The target is a DUF7674 domain-containing protein from Atopobiaceae, possibly just one domain of it.

Target sequence: MDETKLNTLLLERFPELTGQFEEYTSWQDGIETGCFLTFEDLLLPLARQALNAHDKDFLARMGDFIEELMTSDDEHAVNVATVGLIEGLKAYGNPLIRSFLGPVSLEEFDTMAY

Starting binder sequence: SEELKRLKRSVEDAYISYKIELHRLRKSGNGDEERIEEVIDAIIFLKQLADELDELLKIEFEEEKEREERQ

This is the structural model for those sequences.
Amino acid sequence: MDETKLNTLLLERFPELTGQFEEYTSWQDGIETGCFLTFEDLLLPLARQALNAHDKDFLARMGDFIEELMTSDDEHAVNVATVGLIEGLKAYGNPLIRSFLGPVSLEEFDTMAY
Amino acid sequence: SEELKRLKRSVEDAYISYKIELHRLRKSGNGDEERIEEVIDAIIFLKQLADELDELLKIEFEEEKEREERQ
């Protein structure tokens, strides 16, 4: 998947990000902006906020999204999920996220050296 | 400017490539500690550079927007 396809999927799964996405990318490349950056700068902060607030509905969506990427046939999607999302969630250090990760994502989360 | 955007994209691509490389190095268990340190240093530098370029692009965008509003 290219940047446009992954950002489109992001907004399909998290339509609440649409306004922030447009503002963040308006001086950049819009829907073609690097998805590592849009995921890291837009999605991760919401995930951290949801962890602090114990927002189970958001965390379930987050876990499903990560697992969708991790189980795809697309190496780029897997890299974005691993290095852009799972790594950031591991570094944040709130163990609640483990309860929402699918099996492929959870194995990757647990085996990371952080 | 399109030149500044191209530079930022190149810096971002490099940043991401080094993050992927770091992940591979740590997972492989064939860790060359000197290489890992070099990769971490590159990641830190490139992220700082990308953030500075993004700020310049934002300033540029706001200036262009102001000029259009004055016309």
């Amino acid at each position: 998947m290219d940047e446009t396809k992954l950002n489109t999927l992001l907004l399909e799964r998290f339509p609440e990000l649409t306004g922030q996405f447009e503002e963040y990318t308006s001086w950049q490349d819009g829907i073609e902006t690097g998805c590592f950056l849009t995921f890291e700068d837009l999605l991760l902060p919401l995930a951290r906020q949801a962890l602090n607030a114990h927002d189970k509905d958001f965390l379930a969506r987050m876990g499903d999204f990560i697992e969708e990427l991790m189980t795809s046939d697309d190496e780029h999607a897997v890299n974005v999920a691993t290095v852009g999302l799972i790594e950031g969630l591991k570094a944040y250090g709130n163990p609640l996220i483990r309860s929402f990760l699918g099996p492929v994502s959870l194995e990757e989360f647990d085996t990371m050296a952080y | 400017s399109e030149e500044l955007k191209r530079l930022k994209r190149s810096v971002e691509d490099a940043y991401i490539s080094y993050k992927i490389e770091l992940h591979r190095l740590r997972k492989s268990g064939n860790g060359d500690e000197e290489r890992i340190e070099e990769v971490i240093d590159a990641i830190i530098f490139l992220k700082q550079l990308a953030d500075e370029l993004d700020e310049l692009l934002k300033i540029e965008f706001e200036e262009e927007k102001e000029r259009e509003e004055r016309q």

All structures here are computed, and every gain, loss or unchanged affinity is a prediction rather than a measurement.

## Mutant 1: L57V

Problem: What happens when L57V shortens a hydrophobic side chain in the binder's second helix?

Solution: Predicted affinity is essentially unchanged. Leu57 only grazes the target's Trp27, whereas valine rests against it, as binder Lys8 now does too. However, binder Lys19 loses its salt bridge to target Glu87, and binder Asp54 its hydrogen bond to Trp27. These changes may cancel, and the starting design remains the running best.

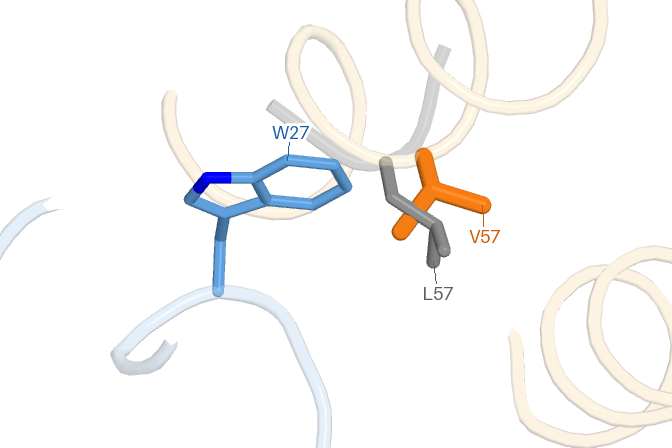
L57V beside target Trp27, with the old side chain gray, the new one orange and target residues blue. Only one of the repeated predictions is pictured each time, with dashes for its possible hydrogen bonds; some don't hold up in repeat predictions, and the text doesn't count them.

## Mutant 2: K5R/D54N

Problem: How does the binder fare with K5R/D54N, one mutation in each helix?

Solution: The pair is expected to leave affinity about the same. Lys5 hydrogen-bonds to the backbone of target Gln28. Arginine keeps that bond, adds another to the Trp27 backbone and forms a salt bridge with target Asp29. Asn54 still lies against Trp27 but lacks the aspartate's hydrogen bond to it. Neither mutation is kept.

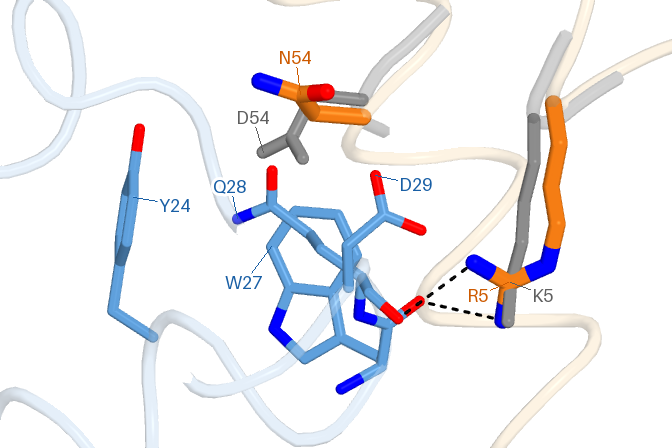
K5R/D54N with target Tyr24, Trp27, Gln28 and Asp29.

## Mutant 3: K19P

Problem: What does K19P do in the binder's first helix?

Solution: It brings a predicted loss and is dropped. Lys19 forms salt bridges with target Glu40 and Glu87 while leaning on Val83. The mutant cannot be placed reliably on the target, so its contacts are unknown. Proline removes the charge and lacks the backbone NH that a helix uses for hydrogen bonding, and either could be responsible.

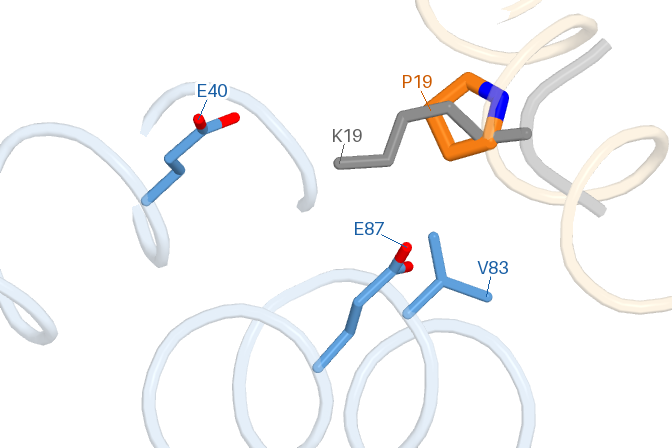
K19P with target Glu40, Val83 and Glu87.

## Mutant 4: K8P

Problem: What about K8P, nearer the start of that helix?

Solution: This mutation is expected to reduce affinity and is set aside. Lys8 donates a hydrogen bond to target Gln28, which proline cannot do. The mutant's binding arrangement is uncertain, but a distorted helix could plausibly add to the cost.

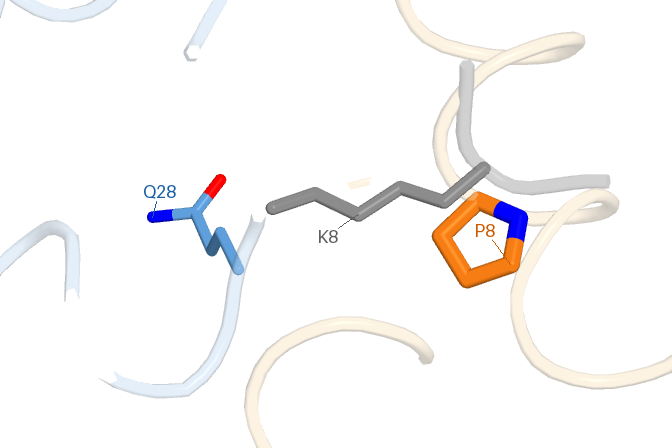
K8P with target Gln28.

## Mutant 5: I20L/H23R

Problem: How does I20L/H23R affect the later part of the first helix?

Solution: Little change in affinity is predicted, though with doubt, since the modelled complex is unreliable. In the running best, Ile20 touches target Asn79, while His23 sits against target Thr82 and Val83 and hydrogen-bonds to Glu108. Without trustworthy new contacts, the result cannot be explained. Both mutations are left behind.

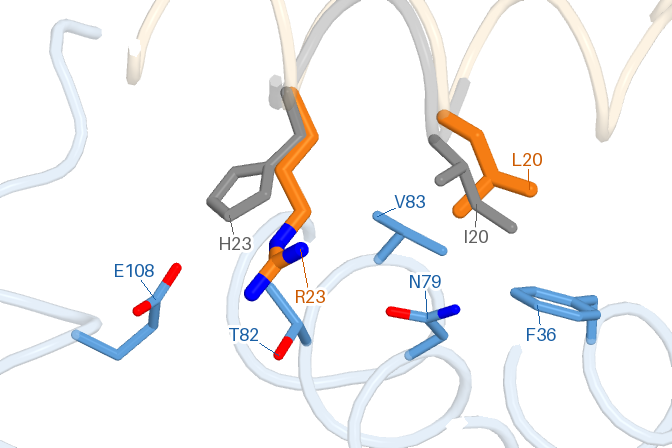
I20L/H23R with target Phe36, Asn79, Thr82, Val83 and Glu108.

## Mutant 6: K8R

Problem: What follows from K8R, which keeps a positive charge in the first helix?

Solution: K8R is expected to enhance affinity, and this mutant becomes the running best. The hydrogen bond from position 8 moves from target Gln28 to Tyr24, perhaps because arginine reaches farther and offers more donors. Binder Lys5 now nestles against Gln28, and binder Glu12 gains contact with target Gly34 and a hydrogen bond to the Leu37 backbone. These gains seem to outweigh the loss of binder Arg9's salt bridge to Asp29 and binder Asp54's hydrogen bond to Trp27.

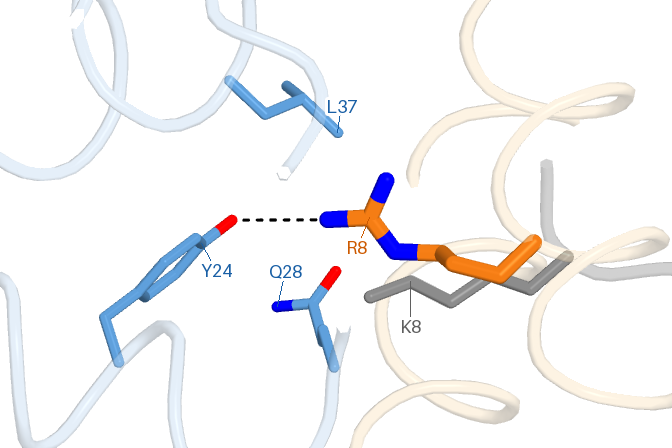
K8R with target Tyr24, Gln28 and Leu37.

## Mutant 7: D54I

Problem: What does D54I, a swap from acidic to hydrophobic, do in the second helix?

Solution: The result is a large predicted loss, so Asp54 stays. In the running best, this aspartate only brushes target Tyr24 and Gln28, and the isoleucine mutant yields no dependable model of the complex. Such faint contacts do not explain so large an effect.

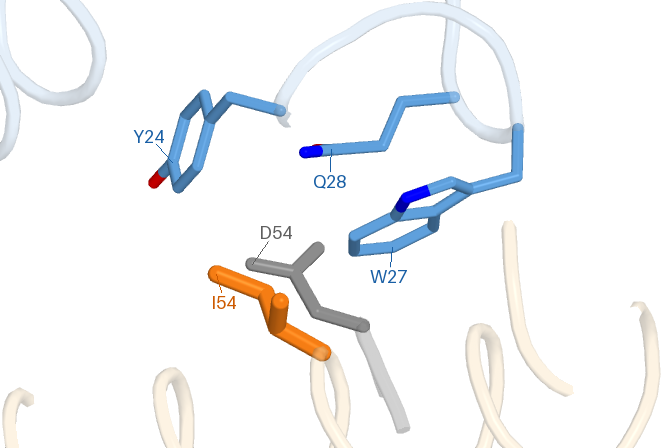
D54I with target Tyr24, Trp27 and Gln28.

## Mutant 8: H23N

Problem: How does the binder respond when H23N replaces a ring with a small amide in the first helix?

Solution: A predicted gain makes this the running best, now K8R/H23N. Asparagine keeps the histidine's contact with target Val83 but gives up Thr82 and the hydrogen bond to Glu108. Farther away, binder Arg9 comes to rest on target Gly34. The smaller residue may let the helix settle more comfortably, although the local contacts alone do not account for the gain.

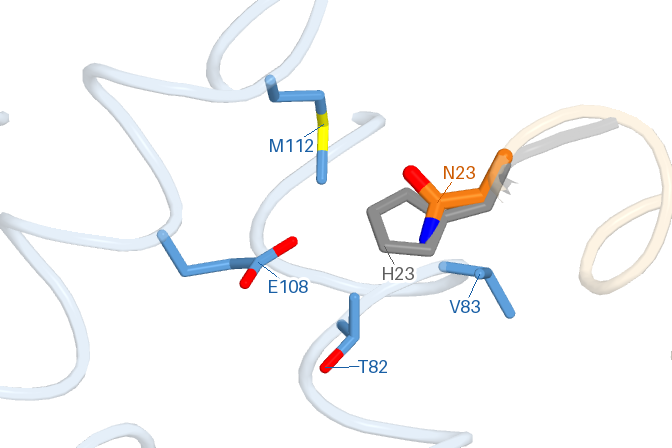
H23N with target Thr82, Val83, Glu108 and Met112.

## Mutant 9: E12M

Problem: What is the effect of E12M, midway along the first helix?

Solution: Affinity is expected to fall sharply, and the mutation is discarded. Glu12 fits against target Gly34, Phe36 and Leu37 and hydrogen-bonds to the backbone of the last two. These residues lie at the start of a target helix, where free NH groups typically welcome a carboxylate. Methionine is a poor hydrogen-bond acceptor, which probably explains the loss, though its own placement is unresolved.

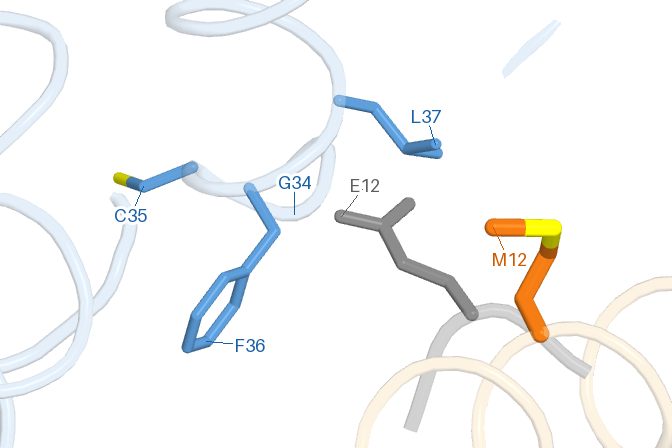
E12M with target Gly34, Cys35, Phe36 and Leu37.

## Mutant 10: K5R/I16L

Problem: What comes of K5R/I16L, two conservative mutations in the first helix?

Solution: Together they are expected to enhance affinity, and both join the running best. Arg5 stays against target Gln28 but trades the lysine's backbone hydrogen bond there for a salt bridge with Asp29. Leu16, like isoleucine, lies against target Phe36. Either the charge pairing or a better hydrophobic fit could help, but neither mutation is tested alone, so the credit belongs to the pair.

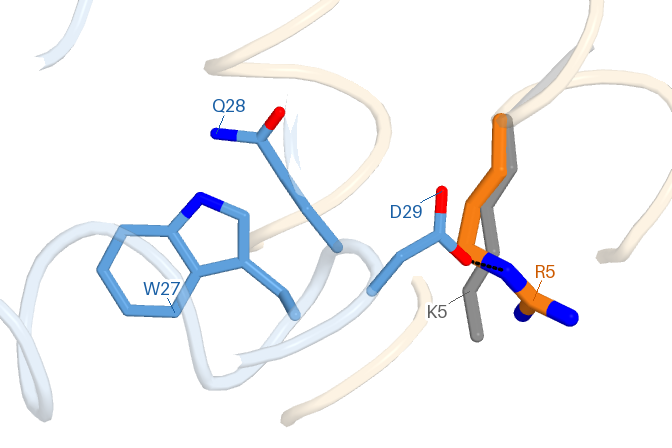
K5R with target Trp27, Gln28 and Asp29.

## Mutant 11: D54I

Problem: What does D54I do in this updated binder?

Solution: It is expected to reduce affinity greatly and is again dropped. Asp54 here hydrogen-bonds to target Gln28, whereas isoleucine merely skims Tyr24, Trp27, Gln28 and Leu37. Binder Arg8 loses its bond to Tyr24, and binder Arg9 and Glu12 leave Gly34. New links from binder Arg5 to the Gln28 backbone and from Arg9 to Asp29 apparently cannot compensate.

Isoleucine also fared badly when Asp54 lacked that hydrogen bond, and asparagine was tolerated alongside K5R. The likelier lesson is that this position suits a small polar side chain.

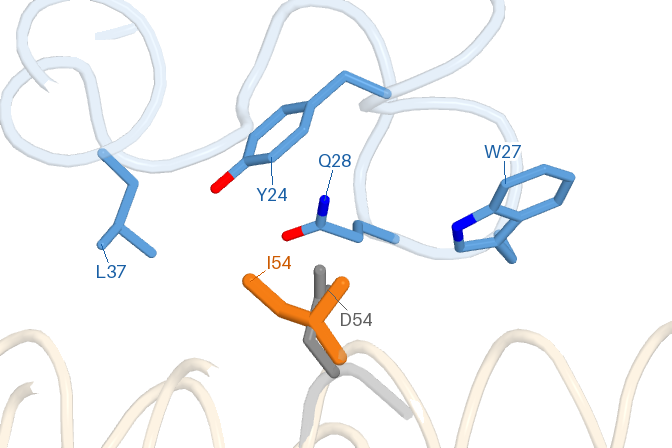
D54I with target Tyr24, Trp27, Gln28 and Leu37.

## Mutant 12: Y15R

Problem: What happens when Y15R exchanges an aromatic ring for a positive charge in the first helix?

Solution: A large predicted loss follows, and Tyr15 is retained. Tyrosine covers target Phe36, Leu37 and Glu40 and hydrogen-bonds to Glu40. Arginine forms a salt bridge with Glu40, but packs only against Phe36. Binder Arg8 also loses its bond to Tyr24, and binder Glu12 loses Gly34 and its bond to the Phe36 backbone. The broad ring seems to seat the helix in a way that a charge pair cannot.

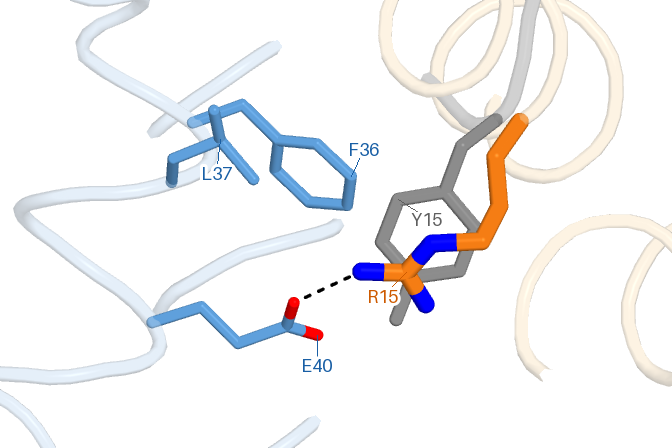
Y15R with target Phe36, Leu37 and Glu40.

## Mutant 13: Y15R/I20V

Problem: How does the first helix respond to the combination Y15R/I20V?

Solution: Predicted affinity falls far below that of the running best, so neither mutation is kept. Arg15 again pairs with target Glu40 and lacks the tyrosine's contact with Leu37, while Val20 preserves the isoleucine's contacts with Asn79 and Val83. The Arg8 bond to target Tyr24 and the Glu12 bond to the Phe36 backbone disappear, as does binder Lys19's salt bridge to Glu40. Binder Arg8, Leu16 and Asp54 newly touch target Leu37, Val80 and Trp27, respectively, evidently without making up the difference.

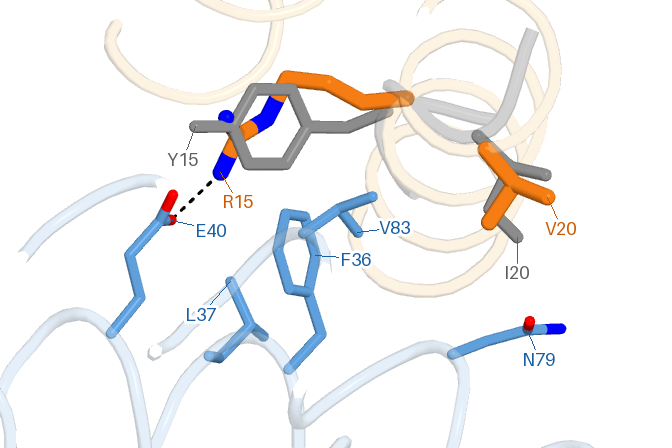
Y15R/I20V with target Phe36, Leu37, Glu40, Asn79 and Val83.

## Mutant 14: I20V

Problem: What does I20V do by itself?

Solution: Its predicted effect is neutral, and Ile20 stays. Valine meets target Asn79 and Val83 just as isoleucine does, and binder Phe61 picks up a contact with target Ser26. The extra carbon appears dispensable, which points to Y15R as the source of the previous mutant's loss.

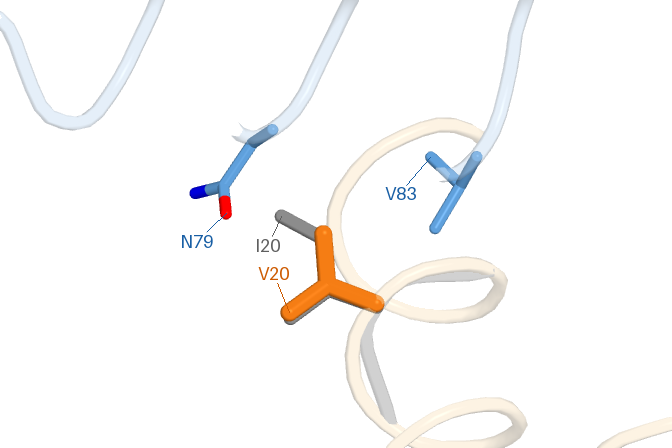
I20V with target Asn79 and Val83.

## Mutant 15: F61V/E69A

Problem: What results from F61V/E69A, which trims two side chains late in the second helix?

Solution: Affinity is expected to hold steady, and the pair is not adopted. Valine still rests on target Trp27, as phenylalanine does, suggesting that an aromatic ring is optional here. Neither glutamate nor alanine at position 69 makes lasting contact with the target.

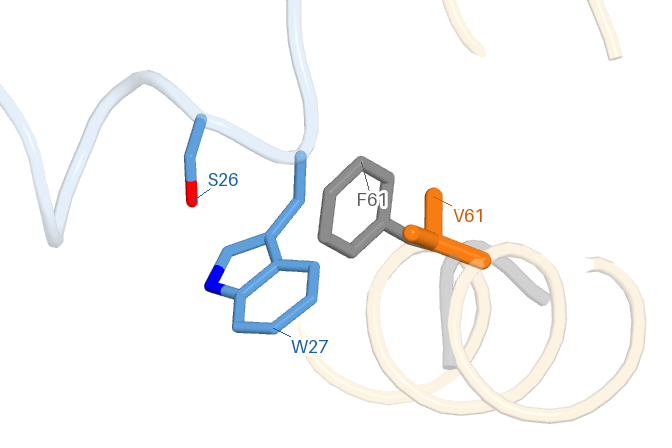
F61V with target Ser26 and Trp27.

## Mutant 16: K27R

Problem: How does K27R, near the end of the first helix, compare with the running best?

Solution: The two are about level in predicted affinity, so Lys27 remains. Both lysine and arginine form a salt bridge with target Glu108, and either positive group seems sufficient.

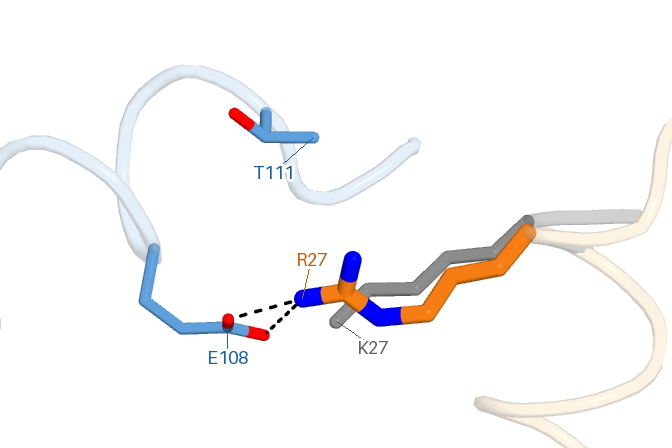
K27R with target Glu108 and Thr111.

## Mutant 17: Y18K

Problem: What does Y18K change in the first helix?

Solution: No appreciable gain or loss is predicted, and the running best stands. Neither tyrosine nor lysine at position 18 engages the target consistently, which probably explains why so different a side chain is tolerated.

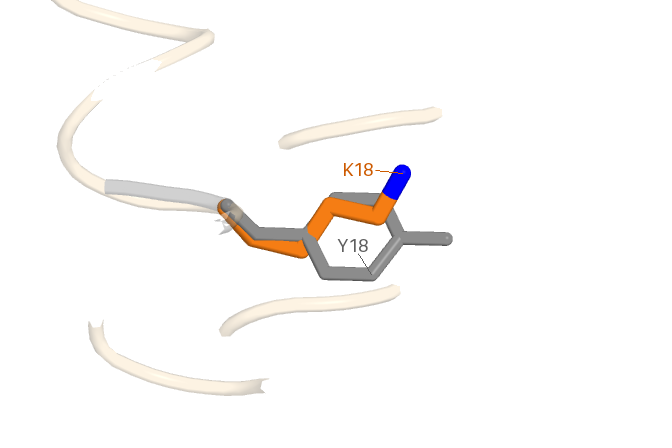
Y18K, with no target residue close enough to be drawn.

## What the predictions favor

The best design overall is K5R/K8R/I16L/H23N. It has a confidently modelled interface and a large predicted gain in affinity over the start.

Final binder sequence: SEELRRLRRSVEDAYLSYKIELNRLRKSGNGDEERIEEVIDAIIFLKQLADELDELLKIEFEEEKEREERQ

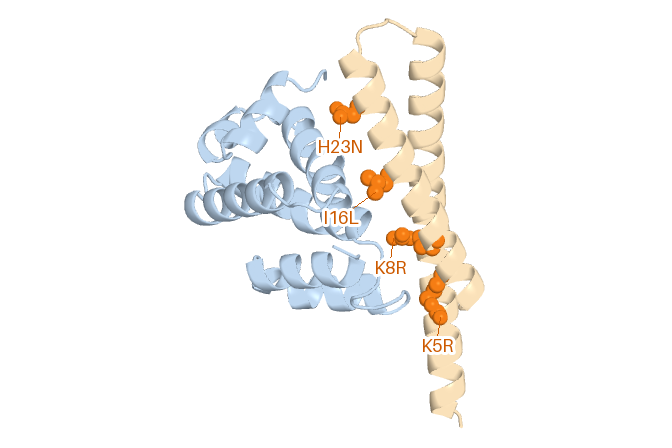
The whole final complex, with the target pale blue, the binder pale orange and side chains that differ from the start as orange spheres.

The predictions favor a first helix anchored at target Gly34, Phe36 and Leu37. Binder position 12 suits a carboxylate that accepts backbone hydrogen bonds, and position 15 a tyrosine that covers the hydrophobic patch while bonding to Glu40. Aliphatic residues at 16 and 20 meet target Phe36 and Val83, respectively, and a compact asparagine is preferred to histidine at 23.

Positive side chains flank this core. Binder Arg8 reaches target Tyr24, while Arg5 pairs with Asp29, Lys19 with Glu40 and Glu87, and Lys27 with Glu108. In the second helix, binder Lys47 pairs with target Asp41, and Leu57, Lys58 and Phe61 gather around Trp27, with valine tolerated at 57 or 61. Position 54, beside target Gln28, appears best kept small and polar.

The predictions argue against proline at 8 or 19, methionine at 12, arginine at 15 and isoleucine at 54. On this target, an added salt bridge is unlikely to repay lost packing and hydrogen bonds at the core.